Biochemist: What surface does the binder cover? The target is an MpsC domain-containing protein from Planctomycetia, and the binder is a 77-residue minibinder.

Target: MKSQGEIEAAVCDGISRFQQEFIGRGPRDIHVHLIGNLLLVRLQGVLTPAERQLIAPRSNGAADGATGDGHGTGDGNGNGRALLKQVRSHMVATGRPRLEEVVQGATGARLVSVHHDISTVTGEEVIVFSLDASPTCRPPRRKV

Starting binder: GRAALARRAERLRERLDREVKDPILKKNLDELAGLAEDAIANTPDTPASNREIQRRLDVLEDTQDQVLRFERIMAAQ

In silico complex, binder last:
């Protein structure tokens, strides 16, 4: 029986390996939190330098941001950002069996659903795994 | 220059067409390639336009590399 910290560490290791294998580099930072029947994973530094340049506001383009380009058409950066998110989401969906192995092996619970998004503003990636039950955890230390 | 950017776009299009197998990823990469190609065809040859084309080609290449790595790993399983 694993402690909560051991479960979180195992998920962290498995997610880091998934990122290394599929993206070719790990995240700069990864944080895993088991909250009842949810695993919350936050990843920082997951975008490449080229991808960061695509999503960054242009320094002389403050007026572009003021026009609400996320709702408008034709600026190229909006289309590029959406396509990057679609590619990443498809890869996560296709790689789901590997993520299931990591999560179910670490928690002993069945994976019900995966929720994924990446911020094109900050580059933060978030994955939430919904489990069929709260994992049973060994208490950190028992005193009588 | 613009001519070098056009040659790079052509090489990345050829690699995409030849090597990417997943039809959904291929369609997304086709659209990314189109963004660079449209800028090459439809914007003046200025430093500003060429920097934008460079950014689009960098993203295209980087995304294509990630997709091809992904496909190799999935095929090995």
């Amino acid at each position: 029986m694993k402690s909560q910290g051991e479960i979180e560490a195992a998920v962290c290791d498995g997610i880091s390996r998934f990122q290394q294998e599929f993206i070719g580099r790990g995240p700069r930072d990864i944080h895993v939190h088991l909250i009842g029947n949810l695993l919350l994973v936050r990843l920082q530094g997951v975008l490449t330098p080229a991808e960061r340049q695509l999503i960054a506001p242009r320094s002389n383009g403050a007026a572009d941001g003021a026009t609400g380009d996320g709702h408008g058409t034709g600026d190229g950066n909006g289309n590029g950002r959406a396509l990057l998110k679609q590619v990443r989401s498809h890869m996560v969906a296709t790689g789901r069996p590997r993520l299931e192995e990591v999560v179910q092996g670490a928690t002993g619970a069945r994976l019900v659903s995966v929720h994924h998004d990446i911020s094109t503003v900050t580059g933060e990636e978030v994955i939430v795994f919904s489990l069929d039950a709260s994992p049973t955890c060994r208490p950190p230390r028992r005193k009588v | 220059g613009r001519a070098a950017l056009a040659r790079r776009a052509e090489r990345l299009r050829e690699r995409l067409d030849r090597e990417v197998k997943d039809p959904i990823l291929k369609k997304n990469l086709d659209e990314l390639a189109g963004l660079a190609e449209d800028a090459i065809a439809n914007t003046p040859d200025t430093p500003a336009s060429n920097r934008e084309i460079q950014r689009r080609l960098d993203v295209l290449e980087d995304t294509q590399d990630q997709v091809l790595r992904f496909e190799r790993i999935m095929a090995a399983q």

Structural biologist: Its second and third helices and a loop cover a largely helical face, including the target's Phe22, Leu83, Val87, His90 and Met91. All structures here, and all verdicts on binding, are computed rather than measured.

Biochemist: Binder Arg69 hydrogen-bonds to the backbone of target Gln20 and Glu21 and touches Phe22 and Gly24. Would R69M lose grip?

Structural biologist: Yes, its predicted grip loosens. Methionine only grazes target Ile23 and Gly24. Losing a positive charge near Glu21 may be the cost.

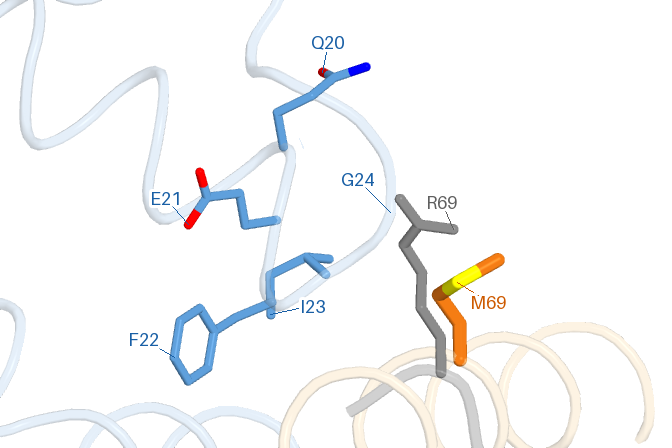
R69M beside target Gln20 through Gly24, with the old side chain gray, the new one orange and target residues blue. Only one of the repeated predictions is pictured each time, with dashes for its possible hydrogen bonds; some don't hold up in repeat predictions, and the text doesn't count them.

Biochemist: In the binder's loop, Asp22 rests against target His90 and hydrogen-bonds to it. Does D22F weaken binding?

Structural biologist: Yes, severely, in the prediction. No reliable bound arrangement emerges, perhaps because phenylalanine cannot accept that hydrogen bond.

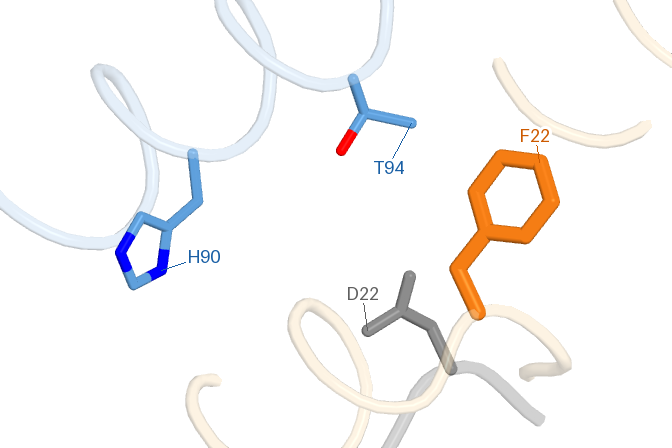
D22F with target His90 and Thr94.

Biochemist: I need a binder at least as good as the baseline, our best so far. Does R69K, at the arginine that bonds to the target's backbone, clear that bar?

Structural biologist: Yes, it is predicted to match it. Lysine touches only target Gly24, so those hydrogen bonds look dispensable. Given methionine's result, charge probably matters more.

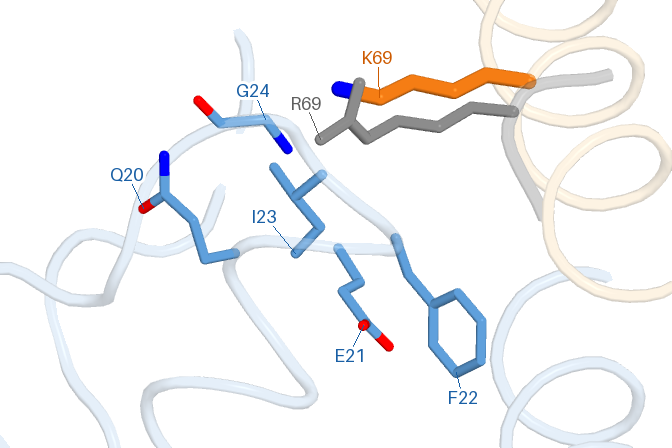
R69K with target Gln20 through Gly24.

Biochemist: Leu25, in the binder's second helix, lies against target Val87 and His90. Would L25F loosen the grip?

Structural biologist: No, the modelled grip tightens. Phenylalanine keeps both neighbours and reaches target Met91, probably filling a hydrophobic patch more completely. This mutant becomes the baseline.

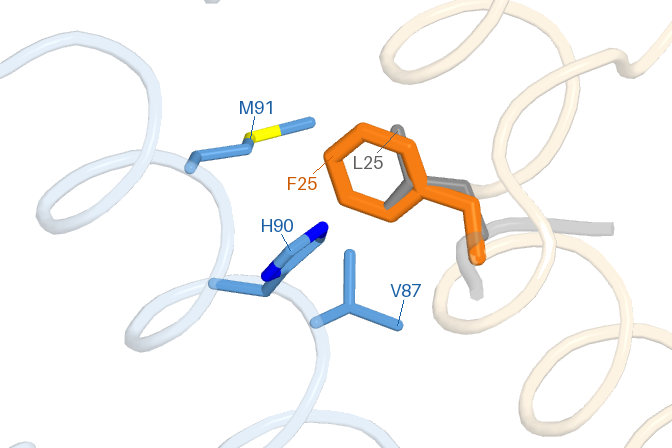
L25F with target Val87, His90 and Met91.

Biochemist: With binder Phe25 now spanning target Val87, His90 and Met91, does F25W weaken binding?

Structural biologist: Yes, predicted binding falls sharply. The binder finds no convincing placement, suggesting that tryptophan's double ring is too bulky here.

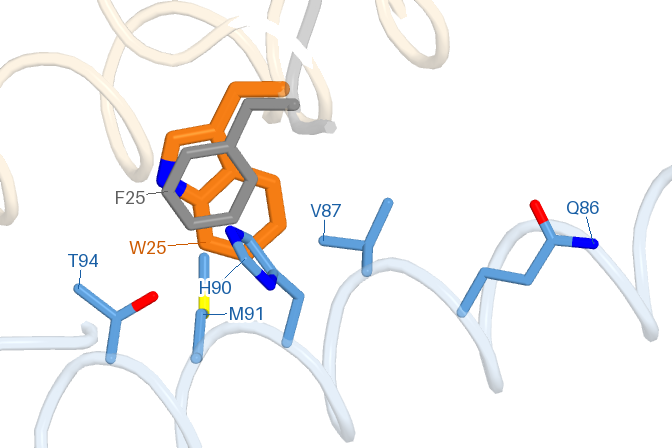
F25W with target Gln86, Val87, His90, Met91 and Thr94.

Biochemist: Further along that helix, Leu35 touches target Asn79. Is L35V at least as good as the baseline?

Structural biologist: No, it is predicted to fall short. Valine makes no lasting contact with the target, presumably because it is too short.

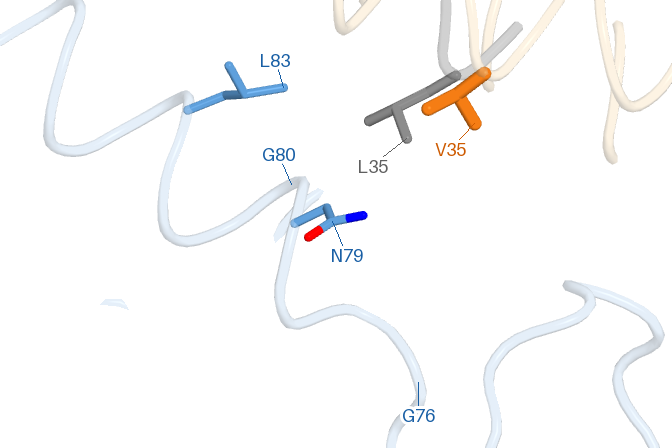
L35V with target Gly76, Asn79, Gly80 and Leu83.

Biochemist: Phe70, in the binder's third helix, nestles against target Phe22, Met91 and Thr94. Would F70E lose grip?

Structural biologist: Yes, the computed loss is large, and no dependable complex forms. Burying a carboxylate in this mostly nonpolar site is likely costly.

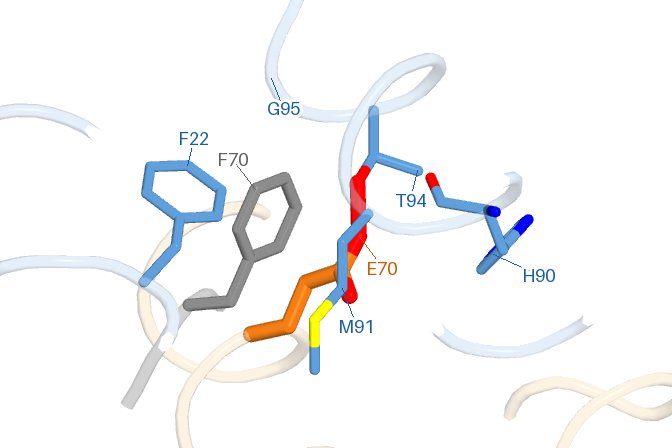
F70E with target Phe22, His90, Met91, Thr94 and Gly95.

Biochemist: Back at binder Phe25, over target Val87, His90 and Met91, does F25V weaken binding?

Structural biologist: Yes, greatly, according to the model. Valine retains only His90, the binder shifts, and its Asp22 loses the hydrogen bond to that histidine. A small side chain apparently cannot hold this region in place.

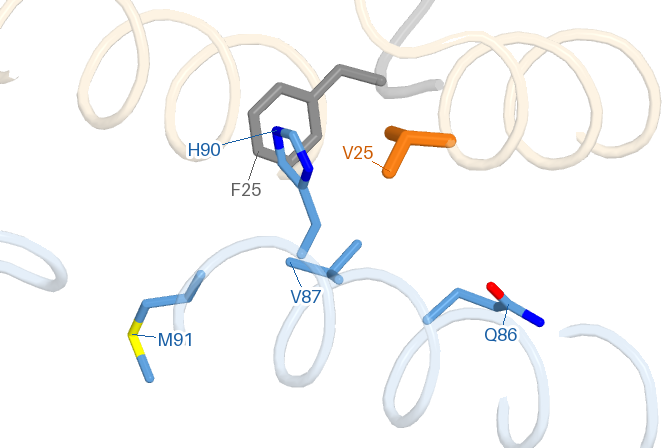
F25V with target Gln86, Val87, His90 and Met91.

Biochemist: Arg55, in the binder's third helix, touches target Gln53, hydrogen-bonds to Asn77 and sits near the like-charged Arg58. Does R55Y keep up with the baseline?

Structural biologist: Yes, they are about level in the prediction. Tyrosine keeps the Gln53 contact. Relief from charge repulsion may offset the lost hydrogen bond, or neither may matter much. We keep arginine.

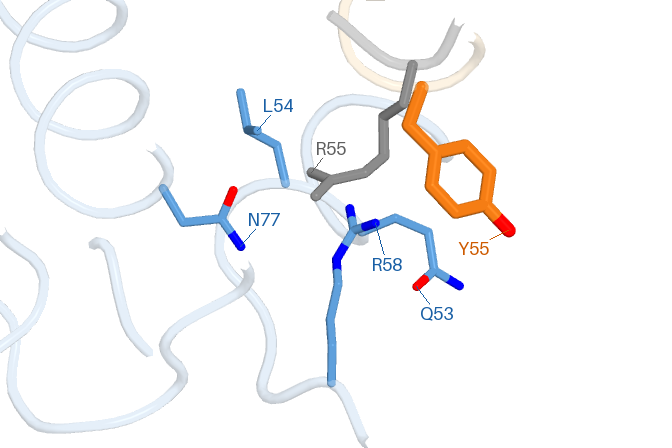
R55Y with target Gln53, Leu54, Arg58 and Asn77.

Biochemist: Late in that helix, Ile73 leans on target Glu21 and Phe22. Would I73M loosen the grip?

Structural biologist: No, the predicted grip tightens a great deal. Methionine has the same partners, while binder Gln66 gains contact with target Ile23, and binder Arg69 with Phe22 and Ile23. A flexible, unbranched chain may let the helix settle better. This is the new baseline, carrying L25F too.

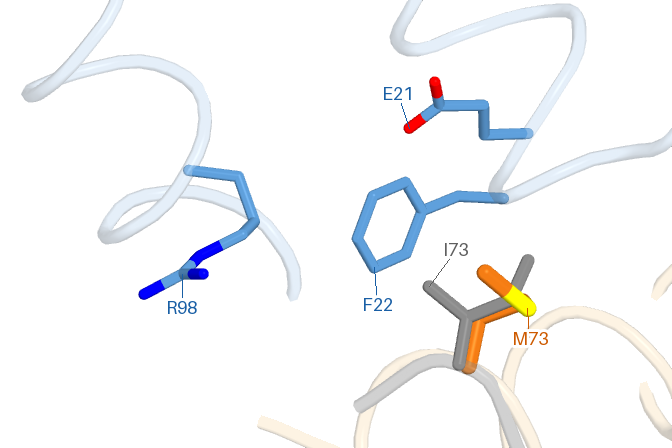
I73M with target Glu21, Phe22 and Arg98.

Biochemist: Does D22P, replacing the loop aspartate bonded to target His90, weaken binding?

Structural biologist: Yes, the computed drop is steep, with no trustworthy docking. Proline cannot supply that side-chain bond and might also distort the loop.

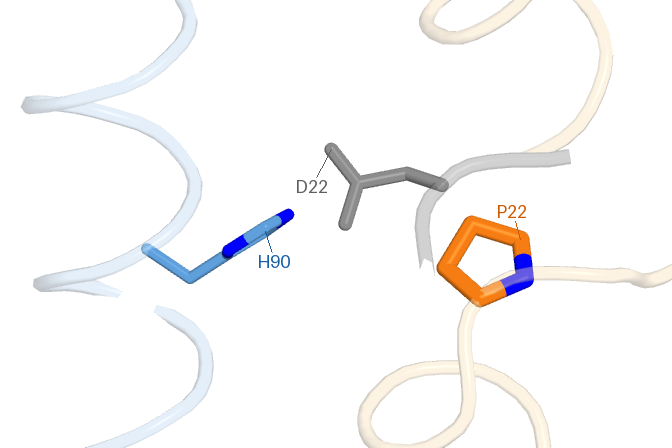
D22P with target His90.

Biochemist: Binder Met73 covers target Glu21 and Phe22. Does M73L meet the baseline's standard?

Structural biologist: No, it falls short in the model. Leucine keeps only Phe22. Binder Arg69 loses target Phe22 and Ile23, and binder Phe70 loses a backbone hydrogen bond to Phe22. Like isoleucine, leucine is branched and shorter, which may spoil the fit.

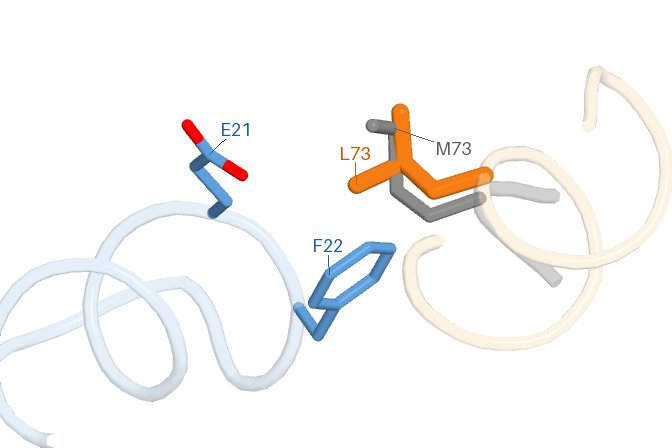
M73L with target Glu21 and Phe22.

Biochemist: In this baseline, binder Arg55 rests on target Gln53. Would R55I lose grip?

Structural biologist: No, its expected grip stays about the same. Isoleucine touches Gln53 and adds target Leu54, while binder Gln66 loses its hydrogen bond to target Glu51. The position seems tolerant, and arginine stays.

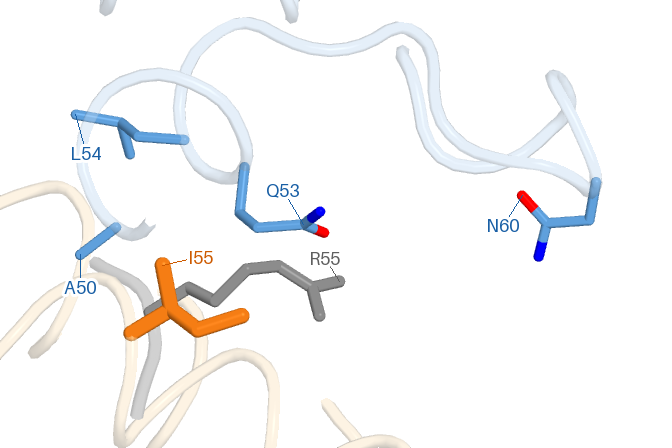
R55I with target Ala50, Gln53, Leu54 and Asn60.

Biochemist: Glu31, in the binder's second helix, lies against target Leu83. Does E31K weaken binding?

Structural biologist: No, predicted binding looks unaffected. Lysine also meets Leu83, so the contact probably uses the side chain's carbon stem, whichever charge it carries. The baseline keeps glutamate.

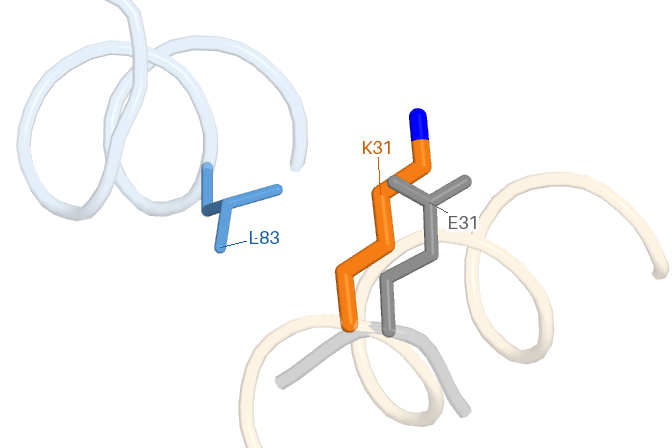
E31K with target Leu83.

Biochemist: Gln66, in the binder's third helix, touches target Ile23 and hydrogen-bonds to Glu51. Does Q66F clear the baseline's bar?

Structural biologist: No, it is predicted to fall far short. The ring meets target Ile23, Arg25 and Thr48 but cannot hydrogen-bond to Glu51, and binder Arg69 loses target Phe22 and Ile23. Since R55I gave up the Glu51 bond at little apparent cost, bulk in a polar spot may be the larger problem.

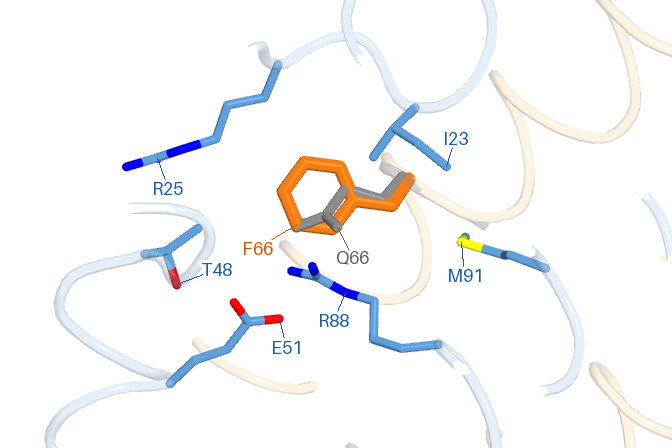
Q66F with target Ile23, Arg25, Thr48, Glu51, Arg88 and Met91.

Biochemist: Returning to binder Leu35, against target Asn79, would L35I loosen the grip?

Structural biologist: No, the modelled grip is much the same. Isoleucine still reaches Asn79, unlike valine, suggesting that length matters more than branching here. Leucine stays.

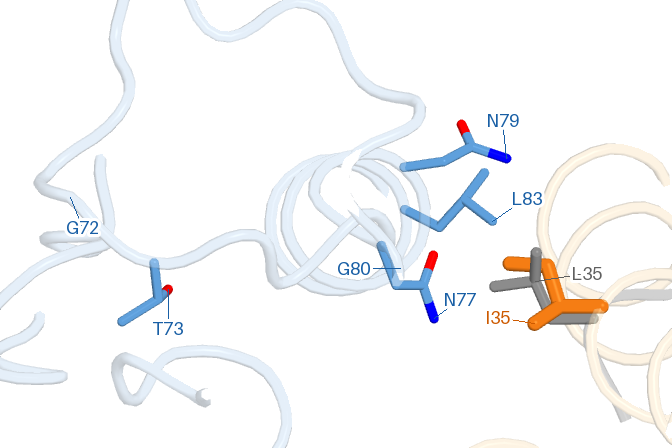
L35I with target Gly72, Thr73, Asn77, Asn79, Gly80 and Leu83.

Biochemist: Does D22L weaken binding, at the aspartate that hydrogen-bonds to target His90?

Structural biologist: Yes, drastically, in the prediction, and no credible binding mode appears. Leucine is roughly aspartate's shape, so together with phenylalanine and proline it points to a need for the polar group.

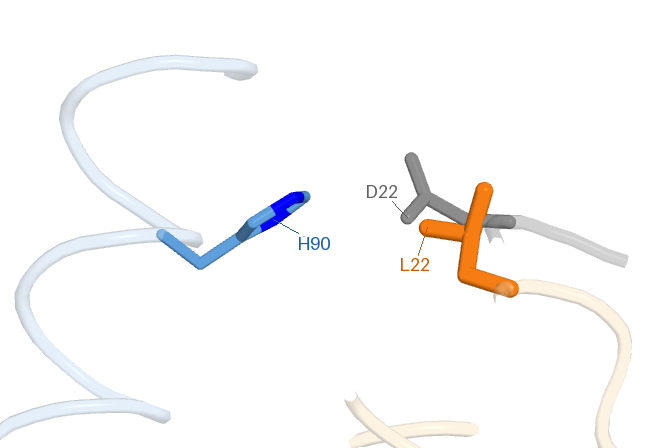
D22L with target His90.

Biochemist: Which design comes out best overall?

Structural biologist: The one carrying L25F and I73M. It is predicted to bind far better than the start, with a confidently modelled interface.

Final binder: GRAALARRAERLRERLDREVKDPIFKKNLDELAGLAEDAIANTPDTPASNREIQRRLDVLEDTQDQVLRFERMMAAQ

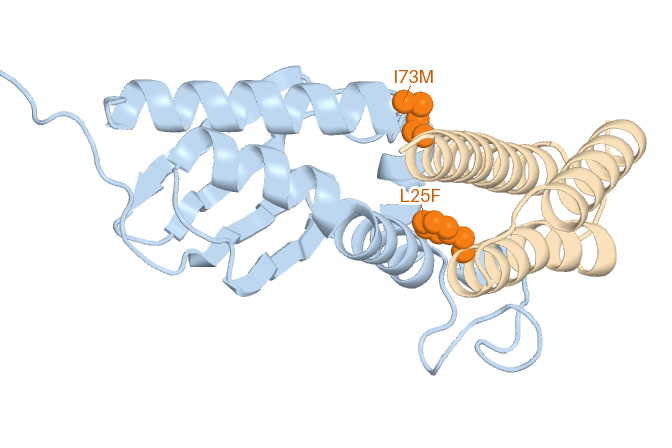
The final complex, with the target pale blue, the binder pale orange and the side chains that differ from the start as orange spheres.

Biochemist: So what does this target want from a binder?

Structural biologist: The predictions favor a closely fitted hydrophobic centre with polar partners around it. Binder Phe25 covers target Val87, His90 and Met91, binder Phe70 covers target Phe22, Met91 and Thr94, and flexible binder Met73 lies on target Glu21 and Phe22. Around these, they favor aspartate at binder position 22 for target His90, glutamine at 66 near target Glu51, arginine or lysine at 69, and leucine or isoleucine at 35 to reach target Asn79. Binder positions 31 and 55 look forgiving.

They argue against nonpolar replacements at binder positions 22 and 69, tryptophan or valine at 25, valine at 35, a bulky ring at 66, a negative charge at 70, and branched side chains at 73.